# Fitting a minibinder to the strands and loops of GldH

A surface that mixes charges with nonpolar patches poses a chemical problem: a binder must cover the nonpolar groups while giving a partner to each polar group it takes away from water. This site on the gliding motility lipoprotein GldH, from Lewinellaceae, offered such a mixture to a 65-residue minibinder. All structures and binding outcomes here were computed, and none was measured in an assay.

Target sequence: MYEYQQATNGNGWSYADTLNFGFSIDDPHQPYDLEIIVDHTEQYAYENLYLNIYTTPPTGIRTKERISIDLAGDFGAWNGDCSGGECEYSIPILLDTRFPNVGTYQITLEQNSRDEPLPAITGLGLRLVESPEQ

Starting binder: RVELPPGSEEIEFQGKTIEFPADANPSDEEIDERIREAFGLAGRPVDPADRAEYRRRMAEARARR

In the starting model, the binder's N-terminal loop lay against target Y15, Y54 and E110. Its second strand paired with the target backbone at R62 and K64, and its first helix met target P57, I61 and P100. Each mutant was made from the best design so far, called the baseline, and compared with it.

## The N-terminal loop and its neighbors

The first mutant combined V2L and R34W, which were predicted to be tolerated, with affinity about the same. Binder L2 kept valine's contact with target Y54 and its backbone hydrogen bond to E110, but traded packing against E110 for T18 and T108. Binder W34 rested on target I61, as arginine had. The starting design remained the baseline.

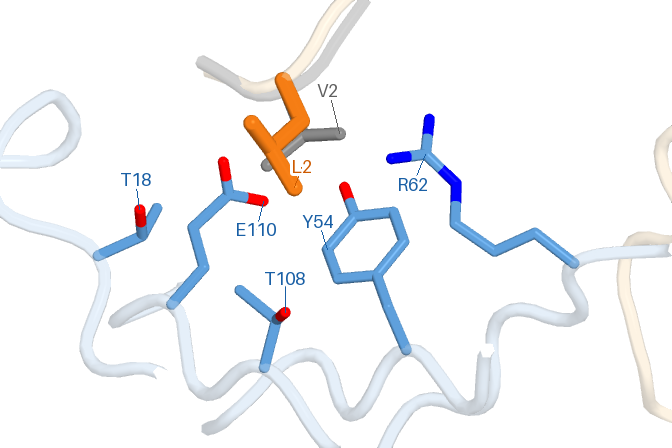
V2L near target T18, Y54, T108 and E110, with the old side chain gray, the new one orange and target residues blue. Here and below, any dashes link polar atoms that lie close in one sampled model; the text counts only contacts that most of the models share.

With E3P and L4A, predicted affinity was much lower. Binder P3 retained the backbone hydrogen bond to target R62, which A4, like leucine, only grazed. However, binder V2 stopped packing against target E110. Proline restricts the backbone and may have disturbed its neighbor, though L4A could also have contributed.

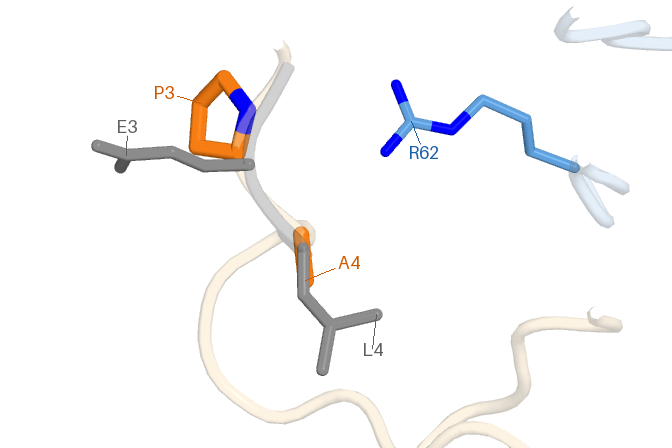
E3P and L4A beside target R62.

R1K, P5A and T17H together were predicted to be strongly damaging. No reliable binding arrangement emerged, leaving only the old contacts to interpret. Binder R1 had lain against target Y15 and hydrogen-bonded to N112, T17 had paired with target K64, and P5 had skimmed target R62. Lysine keeps the charge but lacks arginine's flat guanidinium group, one possible cost.

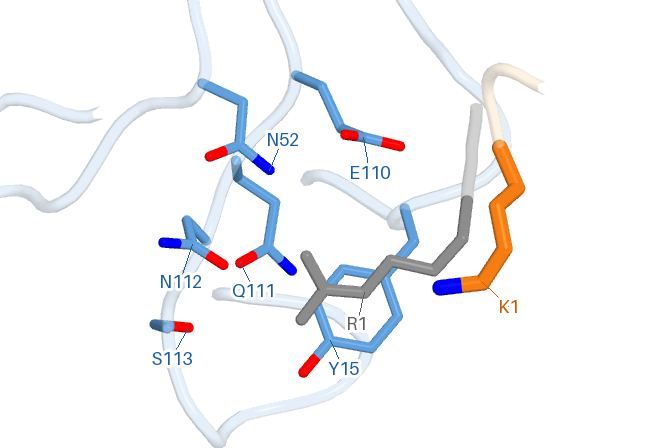
R1K near target Y15, E110 and N112.

## Helix 1 and the flanking loops

Combining L4A, I18F and E37K was predicted to destabilize the complex severely, and the binder could not be placed with confidence. Binder E37 had packed against target P57, P100 and Y105 and hydrogen-bonded to N101 and Y105. Lysine cannot accept hydrogen bonds as a carboxylate does. Alternatively, phenylalanine may have crowded the spot where binder I18 met target T63.

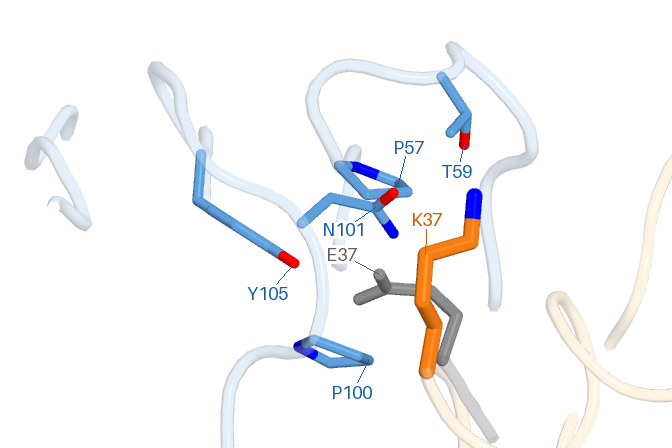
E37K laid onto the earlier design's pose, near target P57, P100, N101 and Y105.

The mutant carrying V2L and E3F had far lower predicted affinity and no dependable pose. Since L2 had been accommodated earlier, suspicion fell on E3F. Binder E3 had hydrogen-bonded to target R62 through its backbone, but its negative charge may also have suited that basic neighbor.

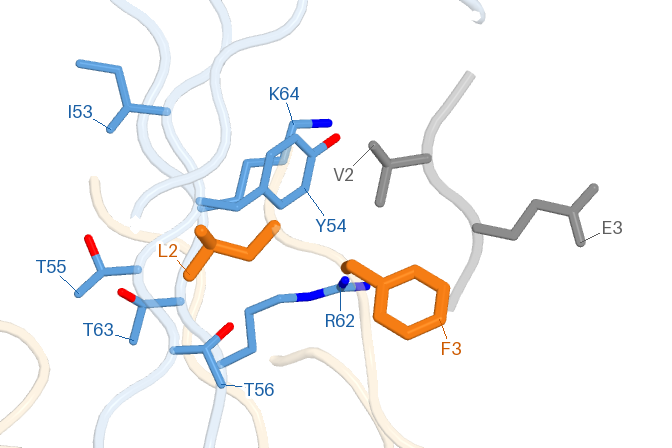
V2L and E3F laid onto the earlier design's pose, near target Y54, R62 and K64.

R1T, E37I and A42K were predicted to be highly damaging as a set, and the binder's position became uncertain. Threonine is much shorter than the arginine that had reached target Y15 and N112, and isoleucine cannot reproduce the hydrogen bonds of binder E37. Binder A42 had sat against target R98 and P100, where lysine might meet repulsion.

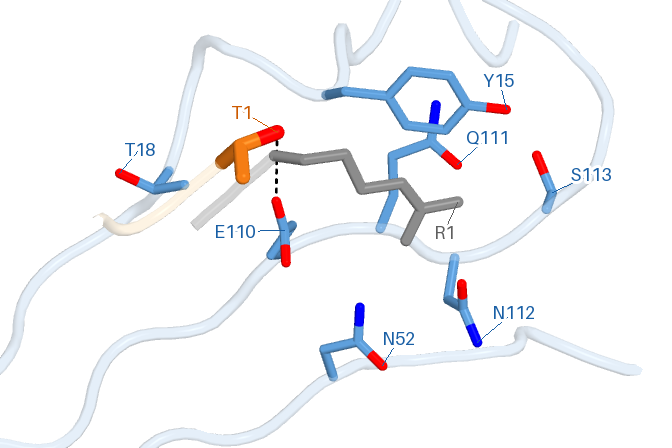
R1T near target Y15, T18 and N112.

After P5G and E37F, predicted affinity was again much lower, with no trustworthy pose. Glycine could have loosened the binder's loop near target R62, while phenylalanine offered no polar partner for target N101 or Y105. The baseline was still the starting design.

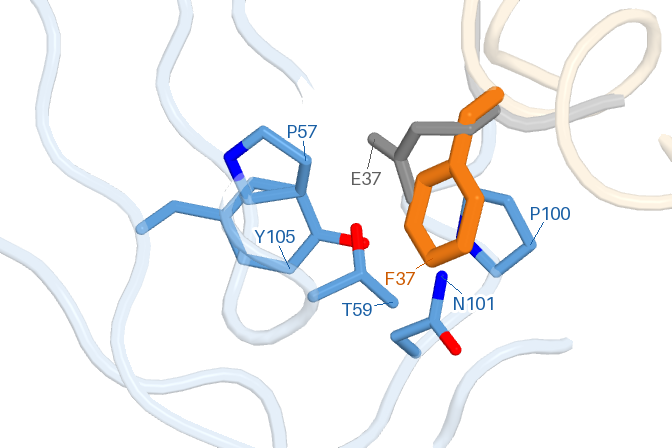
E37F laid onto the earlier design's pose, near target P57, P100, N101 and Y105.

## Around target Y54 and I61

V2I, E10S and R34Y were together predicted to be advantageous. Binder I2 kept valine's contacts with target Y54 and E110 and added T18. Isoleucine retains valine's branch near the backbone, which may explain why it extended the packing where leucine had shifted it. Binder Y34 took over arginine's contact with target I61, and position 10 had no lasting target contact before or after. The credit could not be divided, and all three changes entered the baseline.

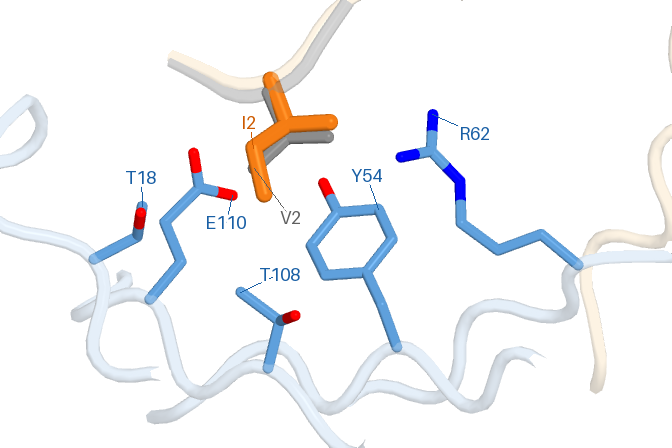
V2I among target T18, Y54, T108 and E110.

Adding F20Y and E30Q gave higher predicted affinity. Binder Y20 brushed target I61, where phenylalanine had made no persistent contact, and position 30 stayed clear of the target. Meanwhile, binder E37 transferred its packing and hydrogen bonding from target Y105 to T59. This suggested an indirect effect on how the helix sat. The mutant became the baseline.

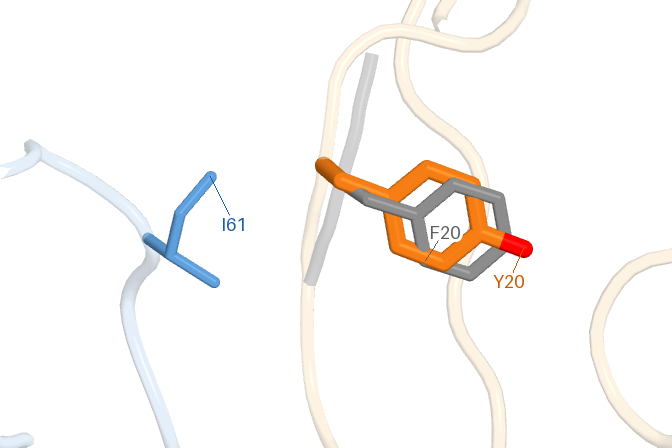
F20Y beside target I61.

R1E with A42Y was predicted to destabilize the complex greatly. Binder R1 had been packing on target Y15 and hydrogen-bonding to Y15, N112 and the S113 backbone, whereas E1 made only a backbone hydrogen bond to target E110. Binder I2 gained a backbone bond to target Y54 but lost its packing on E110. Binder Y42 kept alanine's contacts, reached target P28 and H29, and hydrogen-bonded to the latter. Losing the arginine plausibly outweighed these additions.

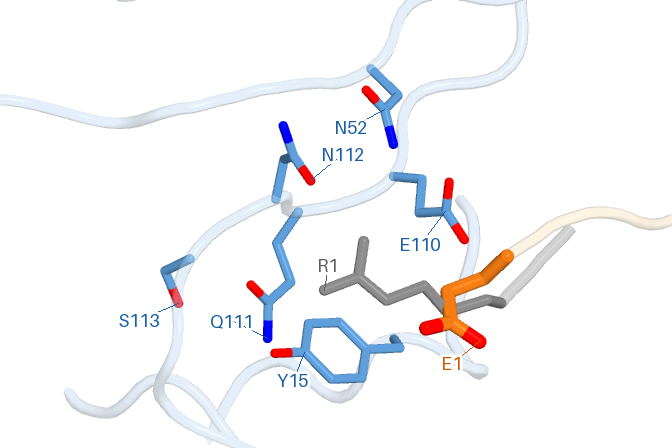
R1E near target Y15, E110, N112 and S113.

Predicted affinity was far lower for K16R, Y34H and R36E. Binder R16 preserved lysine's salt bridge to target E65 and added packing there, while H34 still lay on target I61. Binder E36 lost arginine's faint touch on target P100. These modest differences did not explain so large a drop.

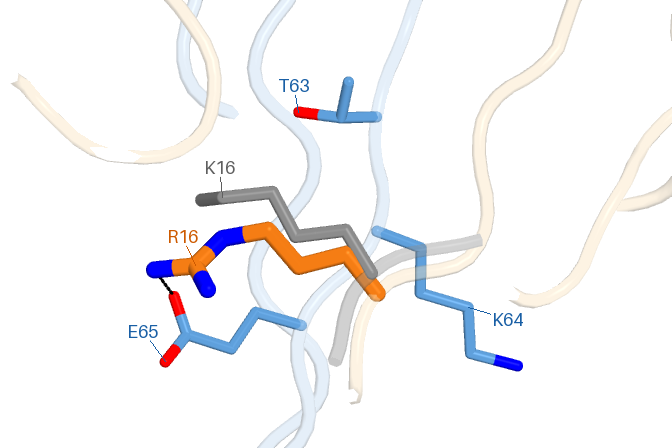
K16R near target T63, K64 and E65.

The pair S8Y and E33T was predicted to stabilize the complex. Neither residue at binder position 8 had a steady target contact, and T33 only skirted target T59 and N101, as glutamate had. Binder R36, however, now packed against target P100. A small adjustment of the helix may have been responsible, but the contacts did not settle the cause. Both changes were carried into the baseline.

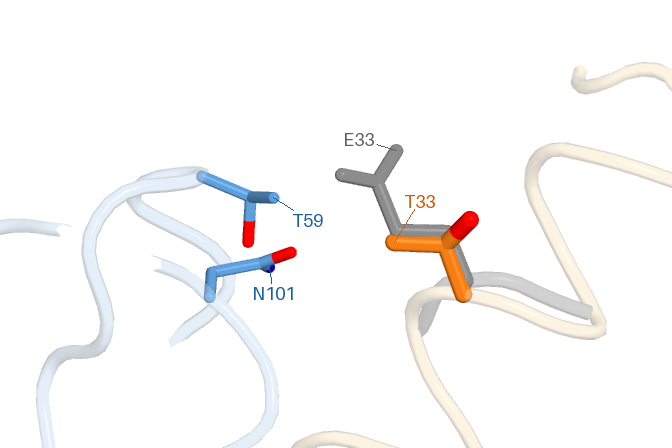
E33T near target T59 and N101.

## Strand 2 and the target's P57 and P100 loops

I2V, E37R and L41Y gave much lower predicted affinity and no confident placement. Binder E37 had been packing on target P57, T59 and N101 and hydrogen-bonding to N101 and to T59, including its backbone. Arginine, longer and oppositely charged, probably could not fill that role. The mutant also shortened binder I2 and enlarged L41, which had lightly touched target P100.

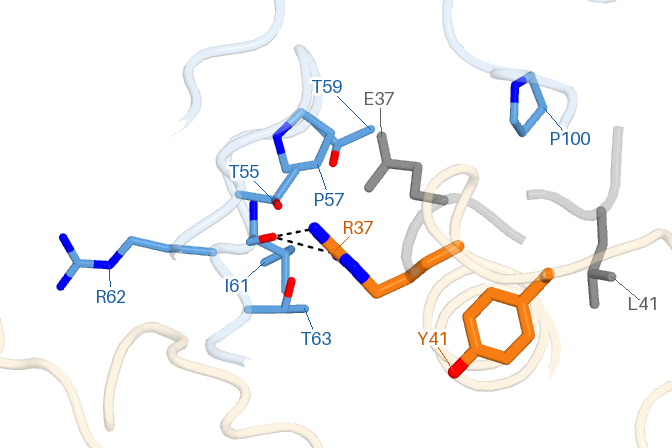
E37R and L41Y near target P57, T59 and P100.

When I2V was paired with E19Y, predicted affinity was lower. Binder V2 kept target Y54 and the backbone bond to E110 but gave up packing on T18 and E110. Binder Y19 maintained the backbone pairing with target R62 and packed on R62 and K64, but the salt bridge to R62 was gone. Either loss could have mattered.

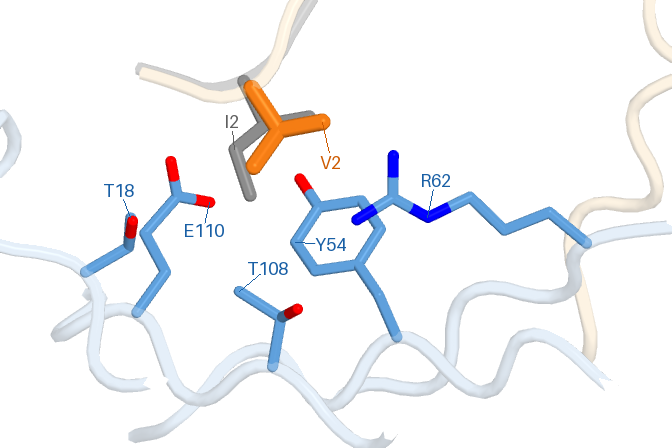
I2V near target T18, Y54 and E110.

E19R and Y20K were predicted to be severely damaging, leaving the pose unresolved. The salt bridge from binder E19 was no longer possible, and binder Y20, which had grazed target I61, was replaced too. Two new positive charges near target R62 and K64 could have repelled that strand.

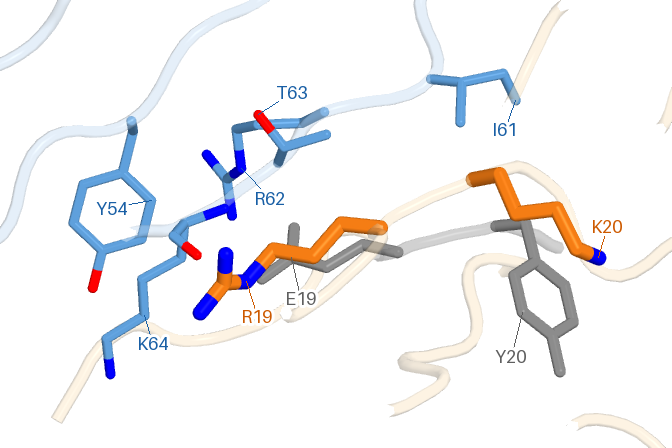
E19R and Y20K laid onto the earlier design's pose, near target I61, R62 and K64.

For I18V with A42R, predicted affinity was much lower. The pose shifted, and binder R42 left alanine's place against target R98 and P100, just brushing E65 instead. Binder V18, like isoleucine, lightly touched target I61, R62 and T63. Binder K16 gained packing on target T63 and E65, but binder Y34, R36 and E37 lost theirs on target T59, P100 and P57, respectively. A large positive side chain beside target R98 may have displaced the helix.

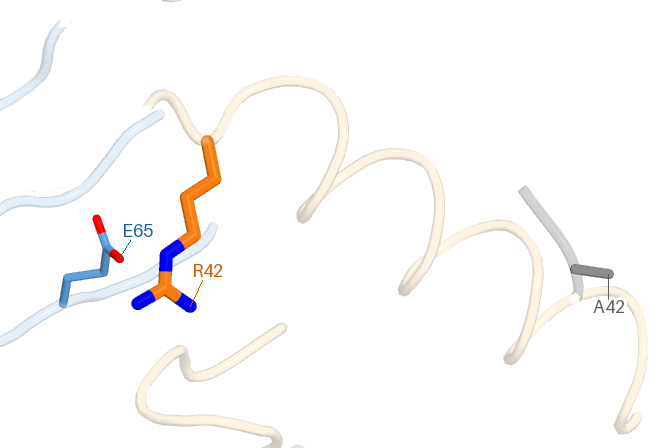
A42R near target E65, with the old binder laid onto the new pose.

E3R and E19S were predicted to destabilize the complex sharply, and no credible pose was found. Both binder glutamates had made backbone hydrogen bonds to target R62, and E19 had also formed a salt bridge with it. Removing both acids while adding a positive charge probably suited this basic patch poorly. The baseline stood.

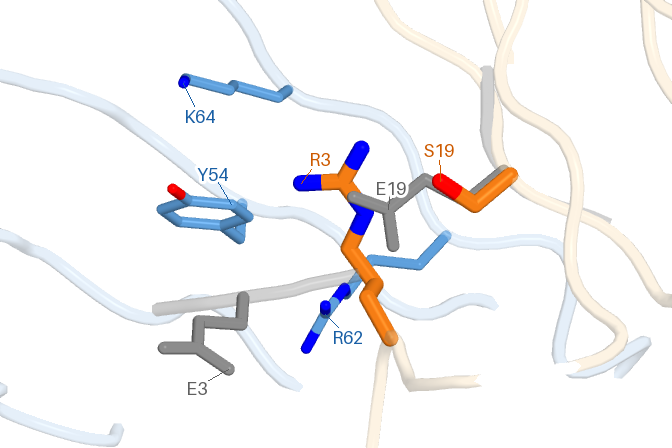
E3R and E19S laid onto the earlier design's pose, near target Y54, R62 and K64.

## The interface as a whole

The best design was the baseline reached with S8Y and E33T, which also carried V2I, E10S, F20Y, E30Q and R34Y. Its predicted affinity was far higher than that of the start, and its interface was modelled with confidence.

Final binder: RIELPPGYESIEFQGKTIEYPADANPSDEQIDTYIREAFGLAGRPVDPADRAEYRRRMAEARARR

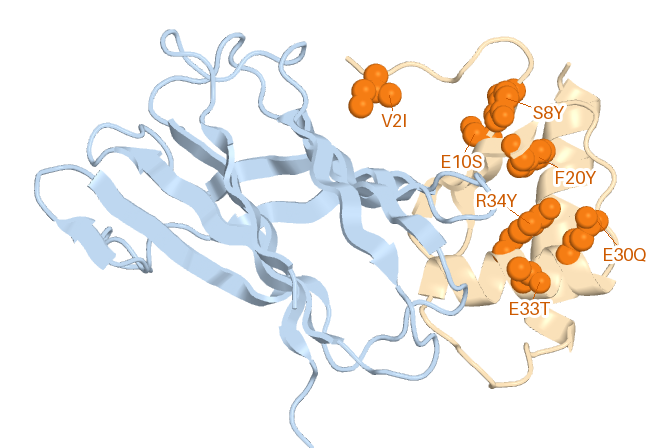
The final complex, with the target pale blue, the binder pale orange and side chains that differ from the start as orange spheres.

Because changes always came in groups, each positional preference remained an inference. In the binder's N-terminal loop, the predictions favored arginine at position 1 for target Y15 and N112, and isoleucine at position 2 against target T18, Y54 and E110. Along the target's strand, they favored backbone hydrogen bonds from binder E3, T17 and E19, with complementary charges: binder K16 for target E65 and binder E19 for target R62.

On the helix, they favored glutamate at position 37 to hydrogen-bond with target T59 and N101, flanked by binder Y34 on target T59 and I61 and binder R36 on target P100. Just beyond, a small alanine at position 42 fitted against target R98 and P100. The predictions argued against replacing binder R1 or E37, removing the acids near target R62, or putting bulky or positive side chains beside target R98.